Side-chain replacements in a minibinder against a DUF4351 protein

The starting design is an 83-residue helical minibinder that lays its first two helices against a DUF4351 domain-containing protein from Candidatus Chloroploca. All structures and outcomes here are computed predictions, with no experimental check behind them.

Target sequence: MDTFVTSIEELAFAEGVEKGVEKGIEKGIEKGIEQGRHQTLQEVMLRLLPRRCGPLPESVHHHVLALSPEQLLDLSETLLDFTSLDDLQAWLARTGPSA

Starting binder: SPAEREAAYQRVLEENLDIADRILDKADRARADPNRKLSPEEIRRIAVAGIKGVVKGALTALENPEAGLRIARSVKREFLGED

The two are predicted to dock like this:
Amino acid sequence: MDTFVTSIEELAFAEGVEKGVEKGIEKGIEKGIEQGRHQTLQEVMLRLLPRRCGPLPESVHHHVLALSPEQLLDLSETLLDFTSLDDLQAWLARTGPSA
Amino acid sequence: SPAEREAAYQRVLEENLDIADRILDKADRARADPNRKLSPEEIRRIAVAGIKGVVKGALTALENPEAGLRIARSVKREFLGED
């Protein structure tokens, strides 16, 4: 009880929050993202990714900055699955152009 | 003022990021706990919902820092059991 959400009610609430957040973010992307929103997504990812992957090499850092808002949102959902920098690099290689 | 609004945004962003870090850490510990009541996949889904809430709070704070803070505090309460 004191470690993580374990009750059925709290799990159902978390799922409802998940659906509401997904729809709100999708609408923002569909209506066009202001420069400030793009920068906010970049900043959030660049602060969270090192906590999962360790320090990011400069090339990886620049690749993350080059991602679209939609790609950054996908990354925010996937980062929990990363256990190493290799996982992030594989995701970047299959998701966005690295040109 | 623009400077005051930017400072308010940055404070809310930092609170959201602290909450996200704590959610990730708690999820890692919960998945490693041999006495856990939830499967690792269930714990991951809860943590993902928390991270999505943090992202929503950060994006909301860009336009309305007070609304973003309310989202951050709601995520903190629900996923970390904090006041």

Binder helix 1 runs along target T40, E43, V44 and L48, offering acidic side chains to the target's R47, R51 and R52. Helix 2 covers target L80, pairs basic side chains with target E77 and D81, and reaches target G36 and R37 at its far end. Each step modifies the running best, and its replacements are carried forward only if the variant ranks higher.

1. D28S/L38I/K52E/L59I alters salt bridges to target R52 (from D28) and E77 (from K52), a loop residue with no steady contact, and L59, which rests on target R37, T40 and L41. The variant ranks lower. The pose shifts, S28 hydrogen-bonds to target R52, and I59 keeps only target R37. Putting E52 beside target E77 probably adds repulsion, though its effect is not isolated.

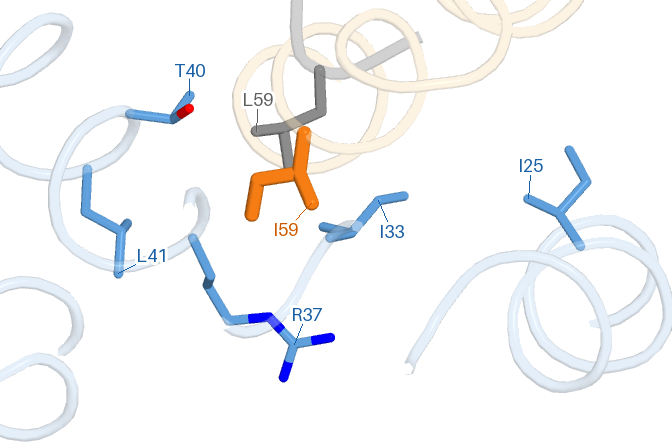
L59I near target R37, T40 and L41, with the old side chain gray, the new one orange and target residues blue. In every panel, a dashed line is a polar contact in that particular model; some don't hold up in repeat predictions, and the text doesn't count them.

2. L17M/E78D changes a leucine lying against target V44, R47 and L48, plus a helix 3 residue outside the interface. The ranking is about the same. M17 keeps those partners and adds a backbone hydrogen bond to target R51, suggesting that either hydrophobic side chain fits.

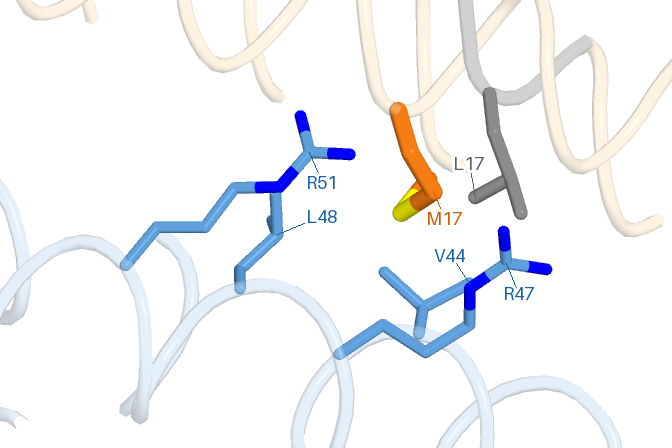
L17M among target V44, R47, L48 and R51.

3. D21E lengthens a helix 1 acid that pairs with target R51. It ranks higher and becomes the running best. In a shifted pose, E21 forms salt bridges with target R47 as well as R51. The extra methylene probably supplies the reach to engage both arginines.

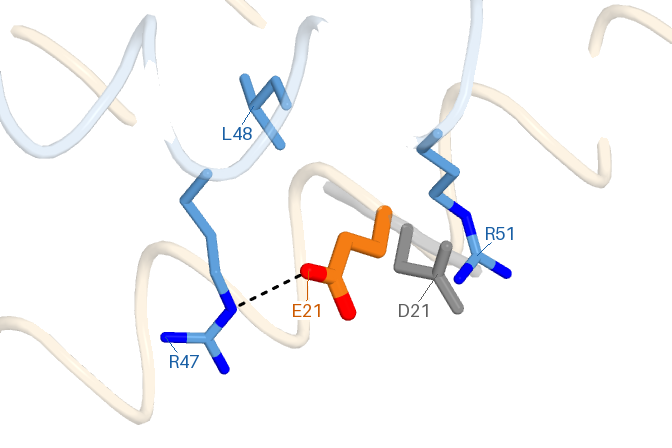
D21E beside target R47, L48 and R51.

4. A20V/E21L/R44I/E63K replaces A20 on target L48, E21 at target R47 and R51, R44 at target D81, and E63, which grazes target I33. This ranks far lower. The binder cannot be placed reliably, so there are no new contacts to interpret. Losing salt bridges on both helices is a plausible cause.

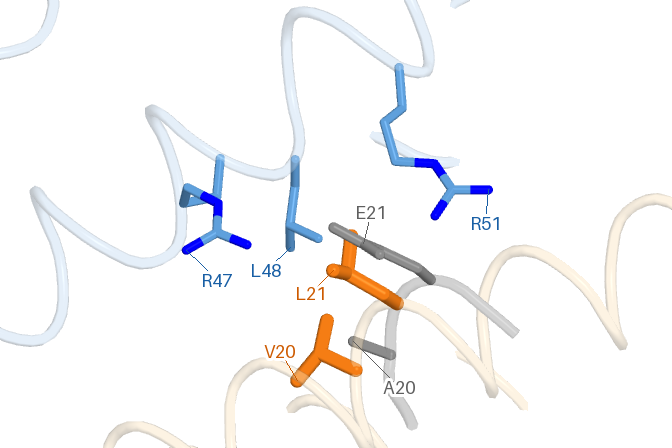
E21L and A20V with target R47, L48 and R51.

5. L24F puts a ring where leucine nestles against target L48, L79 and L80. The design ranks lower. F24 trades target L48 for target R52, and in the shifted pose binder E21 and D25 lose their salt bridges to target R51. The ring may be too bulky to leave those acids aligned.

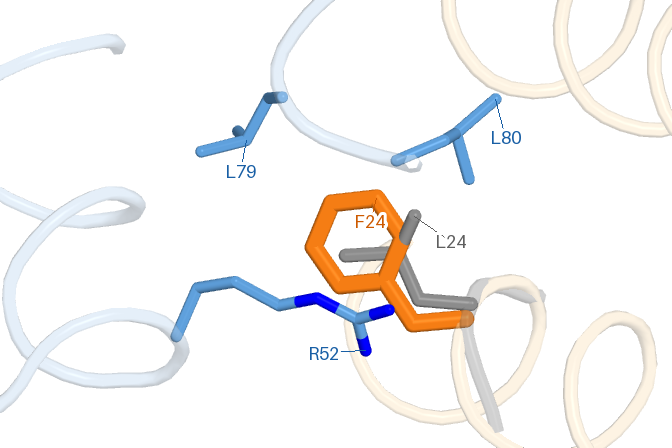
L24F near target R52, L79 and L80, with the old binder overlaid on the new pose.

6. E21I/L24Y/D28Q/K52L changes that same leucine and neutralizes the partners of target R47, R51, R52 and E77. The result ranks far lower. Y24 hydrogen-bonds to the backbone of target S76, I21 meets target L48 and R51, and L52 finds target L73, while Q28 makes only glancing contact. These additions apparently cannot make up for the lost charge pairs.

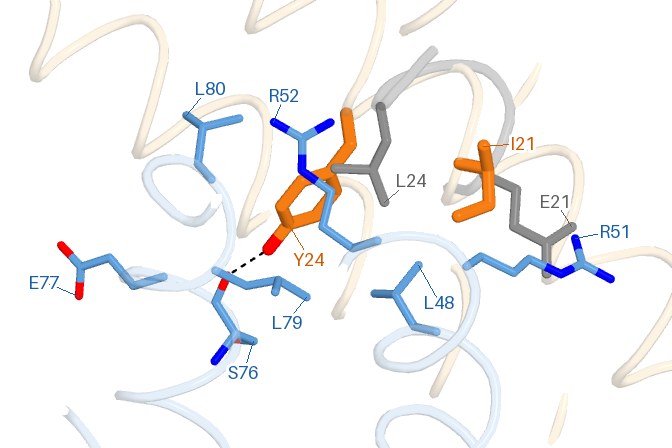
L24Y and E21I with target L48, R51, S76, L79 and L80.

7. A58V/L62F enlarges two helix 2 residues: A58, which just brushes target T40 and V44, and L62, which lies on target G36 and R37. The pair ranks far lower. V58 now presses on target T40 and V44, F62 loses target R37, and the pose moves. This end may have little room for extra bulk.

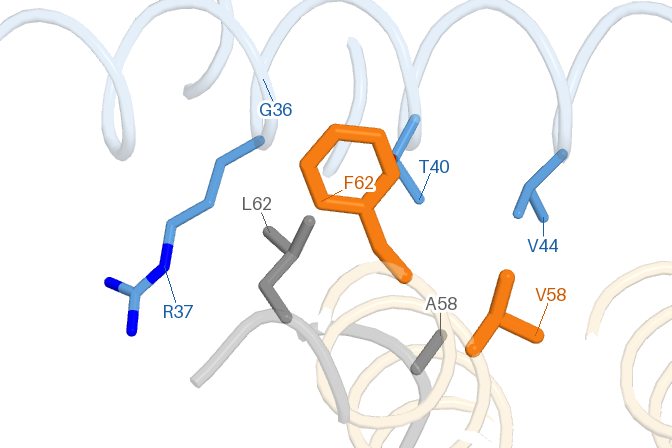
L62F and A58V facing target G36, R37, T40 and V44.

8. Q10R/R45E changes one residue on each interface helix, neither in steady contact with the target. The variant ranks higher, and both replacements are kept. R10 forms a salt bridge with target E43, while E45 still has no partner. The new bridge is the likelier explanation, but neither replacement is tested alone.

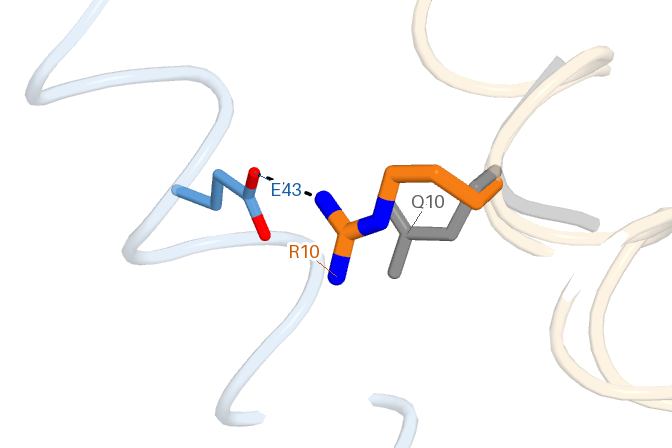
Q10R next to target E43.

9. R44A removes the helix 2 arginine that lies against target D81 and pairs with its charge. This single replacement ranks far lower. A44 only skims target L80, and binder L13 and I51 lose their contacts with target E43 and S76, respectively. The long, positive side chain appears to anchor this end of the helix.

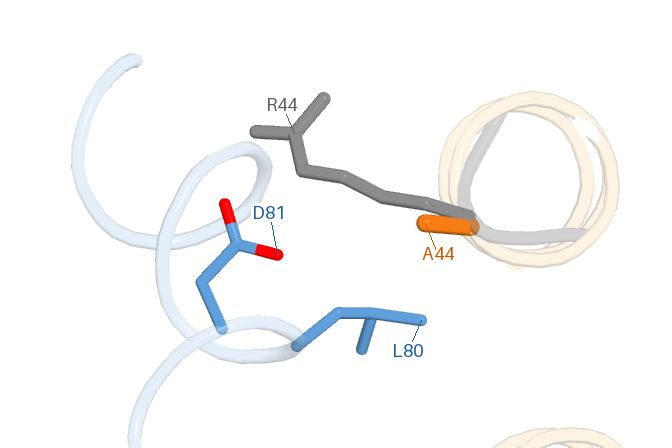
R44A by target L80 and D81, with the old binder superposed on the new pose.

10. E21D/D25S shortens the acid spanning target R47 and R51 and removes a neighboring acid that also pairs with target R51. It ranks far lower. D21 reaches only target R51, and S25 has no lasting contact. Thinner charge pairing at the arginine patch probably explains the drop.

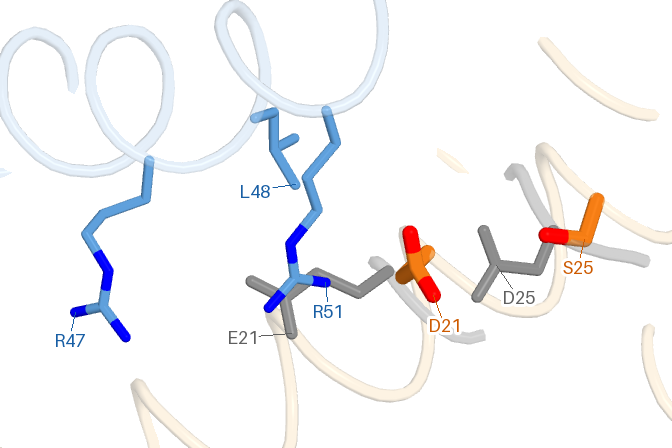
E21D and D25S opposite target R47, L48 and R51.

11. E14A/E21M/V48A/L59Q replaces the acids serving target R47 and R51 at positions 14 and 21, V48 on target E77 and L80, and L59 on target R37, T40 and L41. The rank hardly moves. M21 lies against target L48 and R51, while Q59 and binder R44 gain hydrogen bonds to the target backbone. These contacts, plus removal of E14's charge from beside target E43, may offset the missing salt bridges.

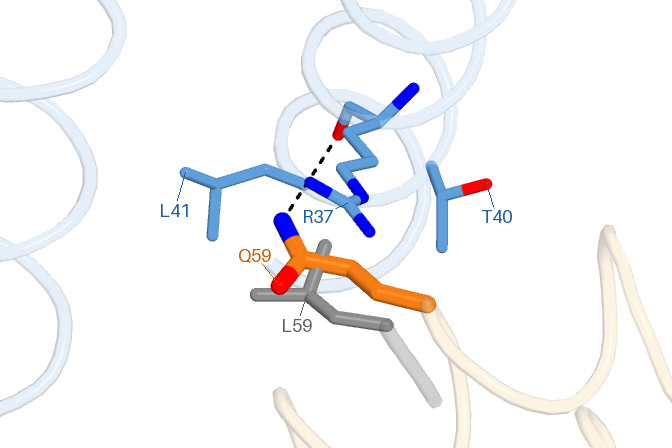
L59Q with target R37, T40 and L41.

12. E21K/D28E/A47W/V48N reverses the charge facing target R47 and R51, lengthens the partner of target R52, and changes two residues touching target L80. The combination ranks lower. E28 keeps its salt bridge and W47 hydrogen-bonds to the backbone of target S76, but N48 loses target L80. K21 sits close to target R51, making repulsion a likely contributor.

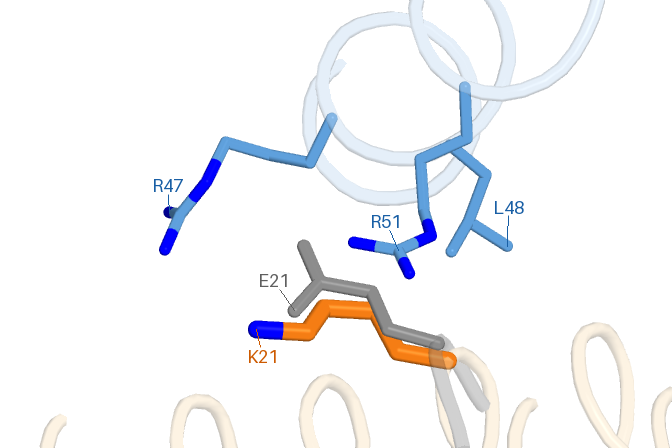
E21K near target R47, L48 and R51.

13. L17K/R44K puts lysines in place of the leucine on target V44 and R47 and the arginine paired with target D81. This design ranks lower. K44 preserves that pairing. K17 gains a salt bridge to target E43 but lies near the positive target R47, and binder E21 loses its bridge to target R51. A positive charge may suit position 17 poorly, though K44 could share the blame.

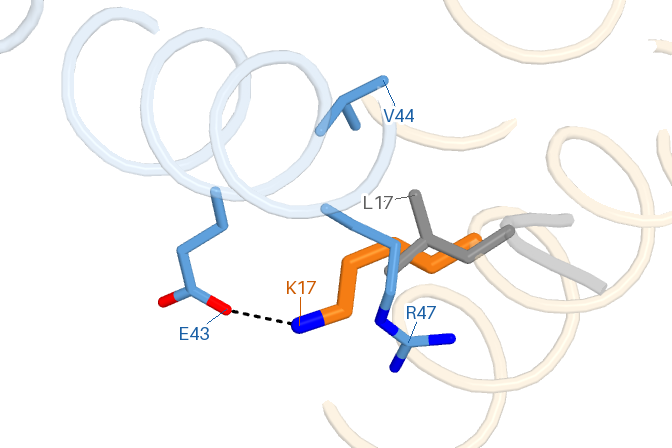
L17K among target E43, V44 and R47.

14. E21Y/R31Y/I51F/L62W introduces aromatics at E21 (on target R47 and R51), R31 (hydrogen-bonded to the target L80 backbone), I51 (on target S76) and L62 (on target G36 and R37). It ranks far lower. Y21 still touches the target but cannot form salt bridges, Y31 loses contact, and W62 keeps only target G36. F51 meets target L79 and L80 while binder L24 leaves target L48 and L79, which suggests crowding.

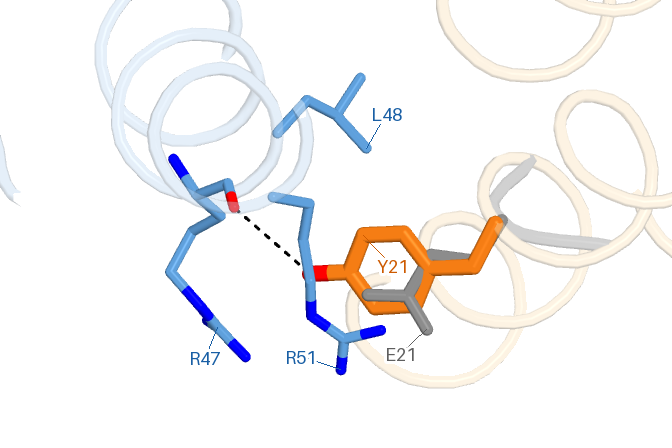
E21Y with target R47, L48 and R51, the old binder laid over the new pose.

15. L13H/E14F/L17Y/A58R changes L13 on target E43, E14 paired with target R47, L17 on target V44 and R47, and A58, lightly touching target T40 and V44. The variant ranks far lower. No dependable pose emerges, so contacts cannot explain the result. Large side chains converging around target V44 may simply not fit.

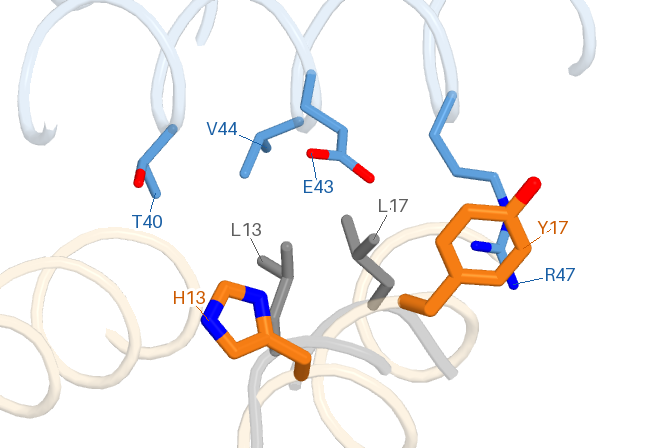
L17Y and L13H, laid onto the earlier design's pose, with target T40, E43, V44 and R47.

16. K52R exchanges the binder lysine paired with target E77 for another basic residue. It ranks about level with the running best and is not kept. The arginine makes the same salt bridge, so either positive side chain seems adequate.

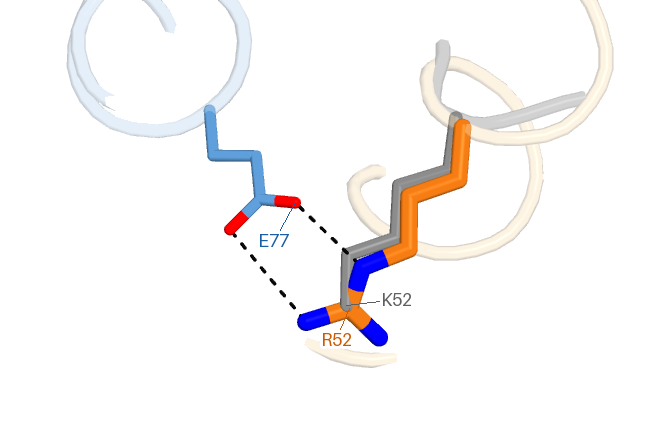
K52R beside target E77.

17. I51L/K52Q reshapes the residue on target S76 and neutralizes the partner of target E77. Together they rank lower. The pose shifts, L51 moves to target L80, and Q52 offers target E77 only a hydrogen bond. Losing the charge may matter, although the leucine's effect cannot be separated out.

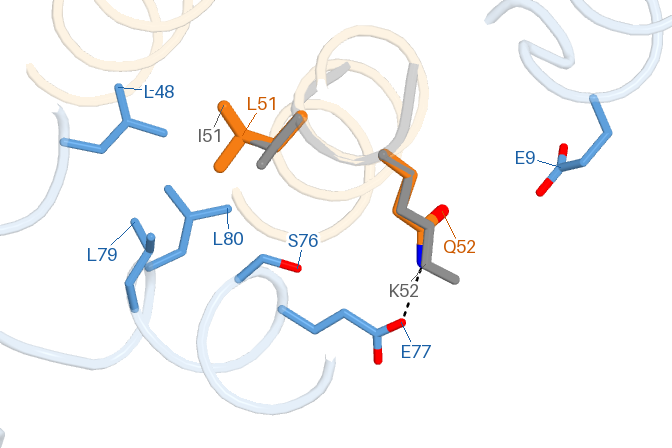
I51L and K52Q near target S76, E77 and L80, with the old binder overlaid on the new pose.

18. N16H/A27M/V48L/K52R changes two helix 1 residues without steady contacts, V48 on target E77 and L80, and the lysine paired with target E77. The variant ranks higher and becomes the running best. M27 reaches target L80, as do binder R44 and I51, although A47 loses it. Binder L48 and R52 stay on target E77, whose backbone gains a hydrogen bond from R44. Since K52R alone changed little, repacking around target L80 is a plausible reason.

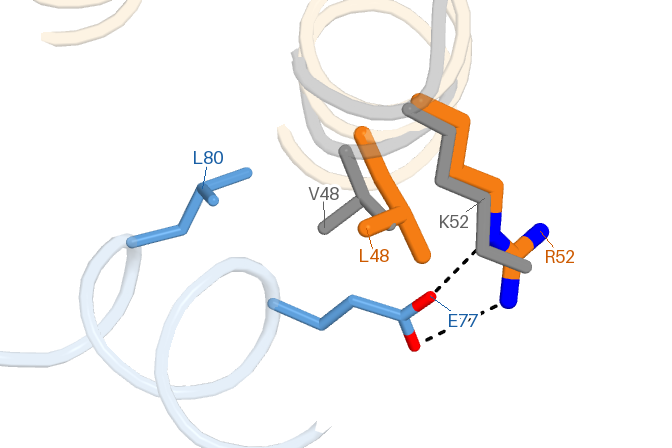
V48L and K52R with target E77 and L80.

19. E42Q/V55I alters a helix 2 residue with no stable contact and a valine that grazes target L41, L73 and S76. The ranking is essentially unchanged. I55 settles against target L41 while binder I51 loses target L80, possibly an even trade.

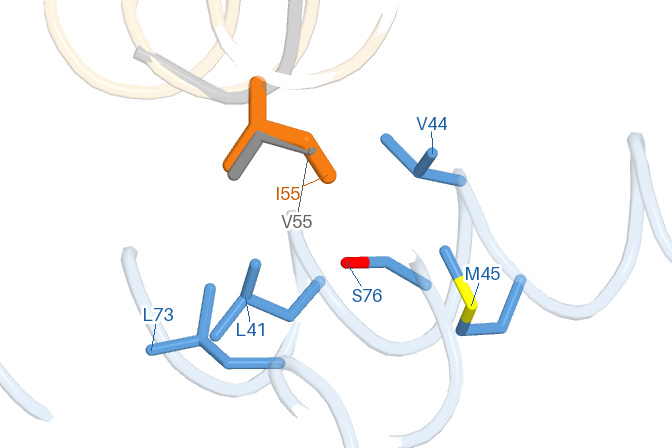
V55I among target L41, V44, M45, L73 and S76.

The best design overall comes from step 18 and carries Q10R/N16H/D21E/A27M/R45E/V48L/K52R. It ranks far higher than the start, and its interface is predicted with confidence.

Final binder: SPAEREAAYRRVLEEHLDIAERILDKMDRARADPNRKLSPEEIREIALAGIRGVVKGALTALENPEAGLRIARSVKREFLGED

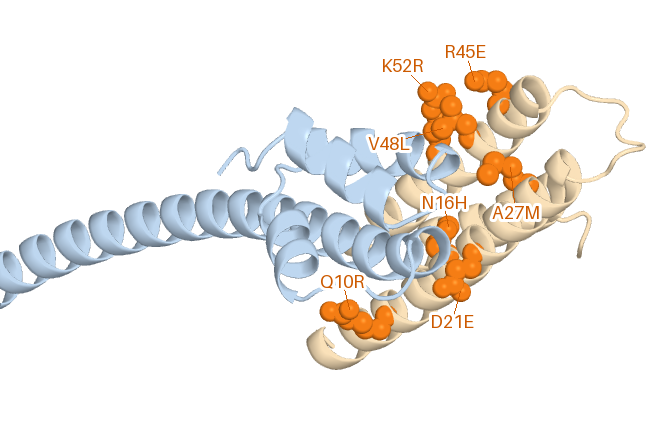
The final complex, with the target pale blue, the binder pale orange and side chains that differ from the start as orange spheres.

Against this target, the predictions favor matched charges around a closely fitting hydrophobic center. On binder helix 1, that means acids at 21, 25 and 28 facing target R47, R51 and R52, with glutamate preferred to aspartate at 21, and probably arginine at 10 for target E43. On helix 2, they favor a long basic residue at 44 for target D81, and lysine or arginine at 52 for target E77.

Between these charges, the favored binder side chains are nonaromatic and hydrophobic: leucine or methionine at 17, and L24, M27 and I51 around target L80. The best design also retains alanines at 20 and 58, Y9 on target T40, and leucines at 59 and 62 by target R37.

The clearest things to avoid, each tested alone, are alanine at binder position 44 and phenylalanine at 24. Combined replacements also argue against a positive charge at 17 or 21, loss of the positive charge at 52, and added bulk at 58 and 62. Giving up the acids at 14 and 21 breaks even in one variant with new packing and hydrogen bonds, but no variant that removes the acid at 21 ranks higher.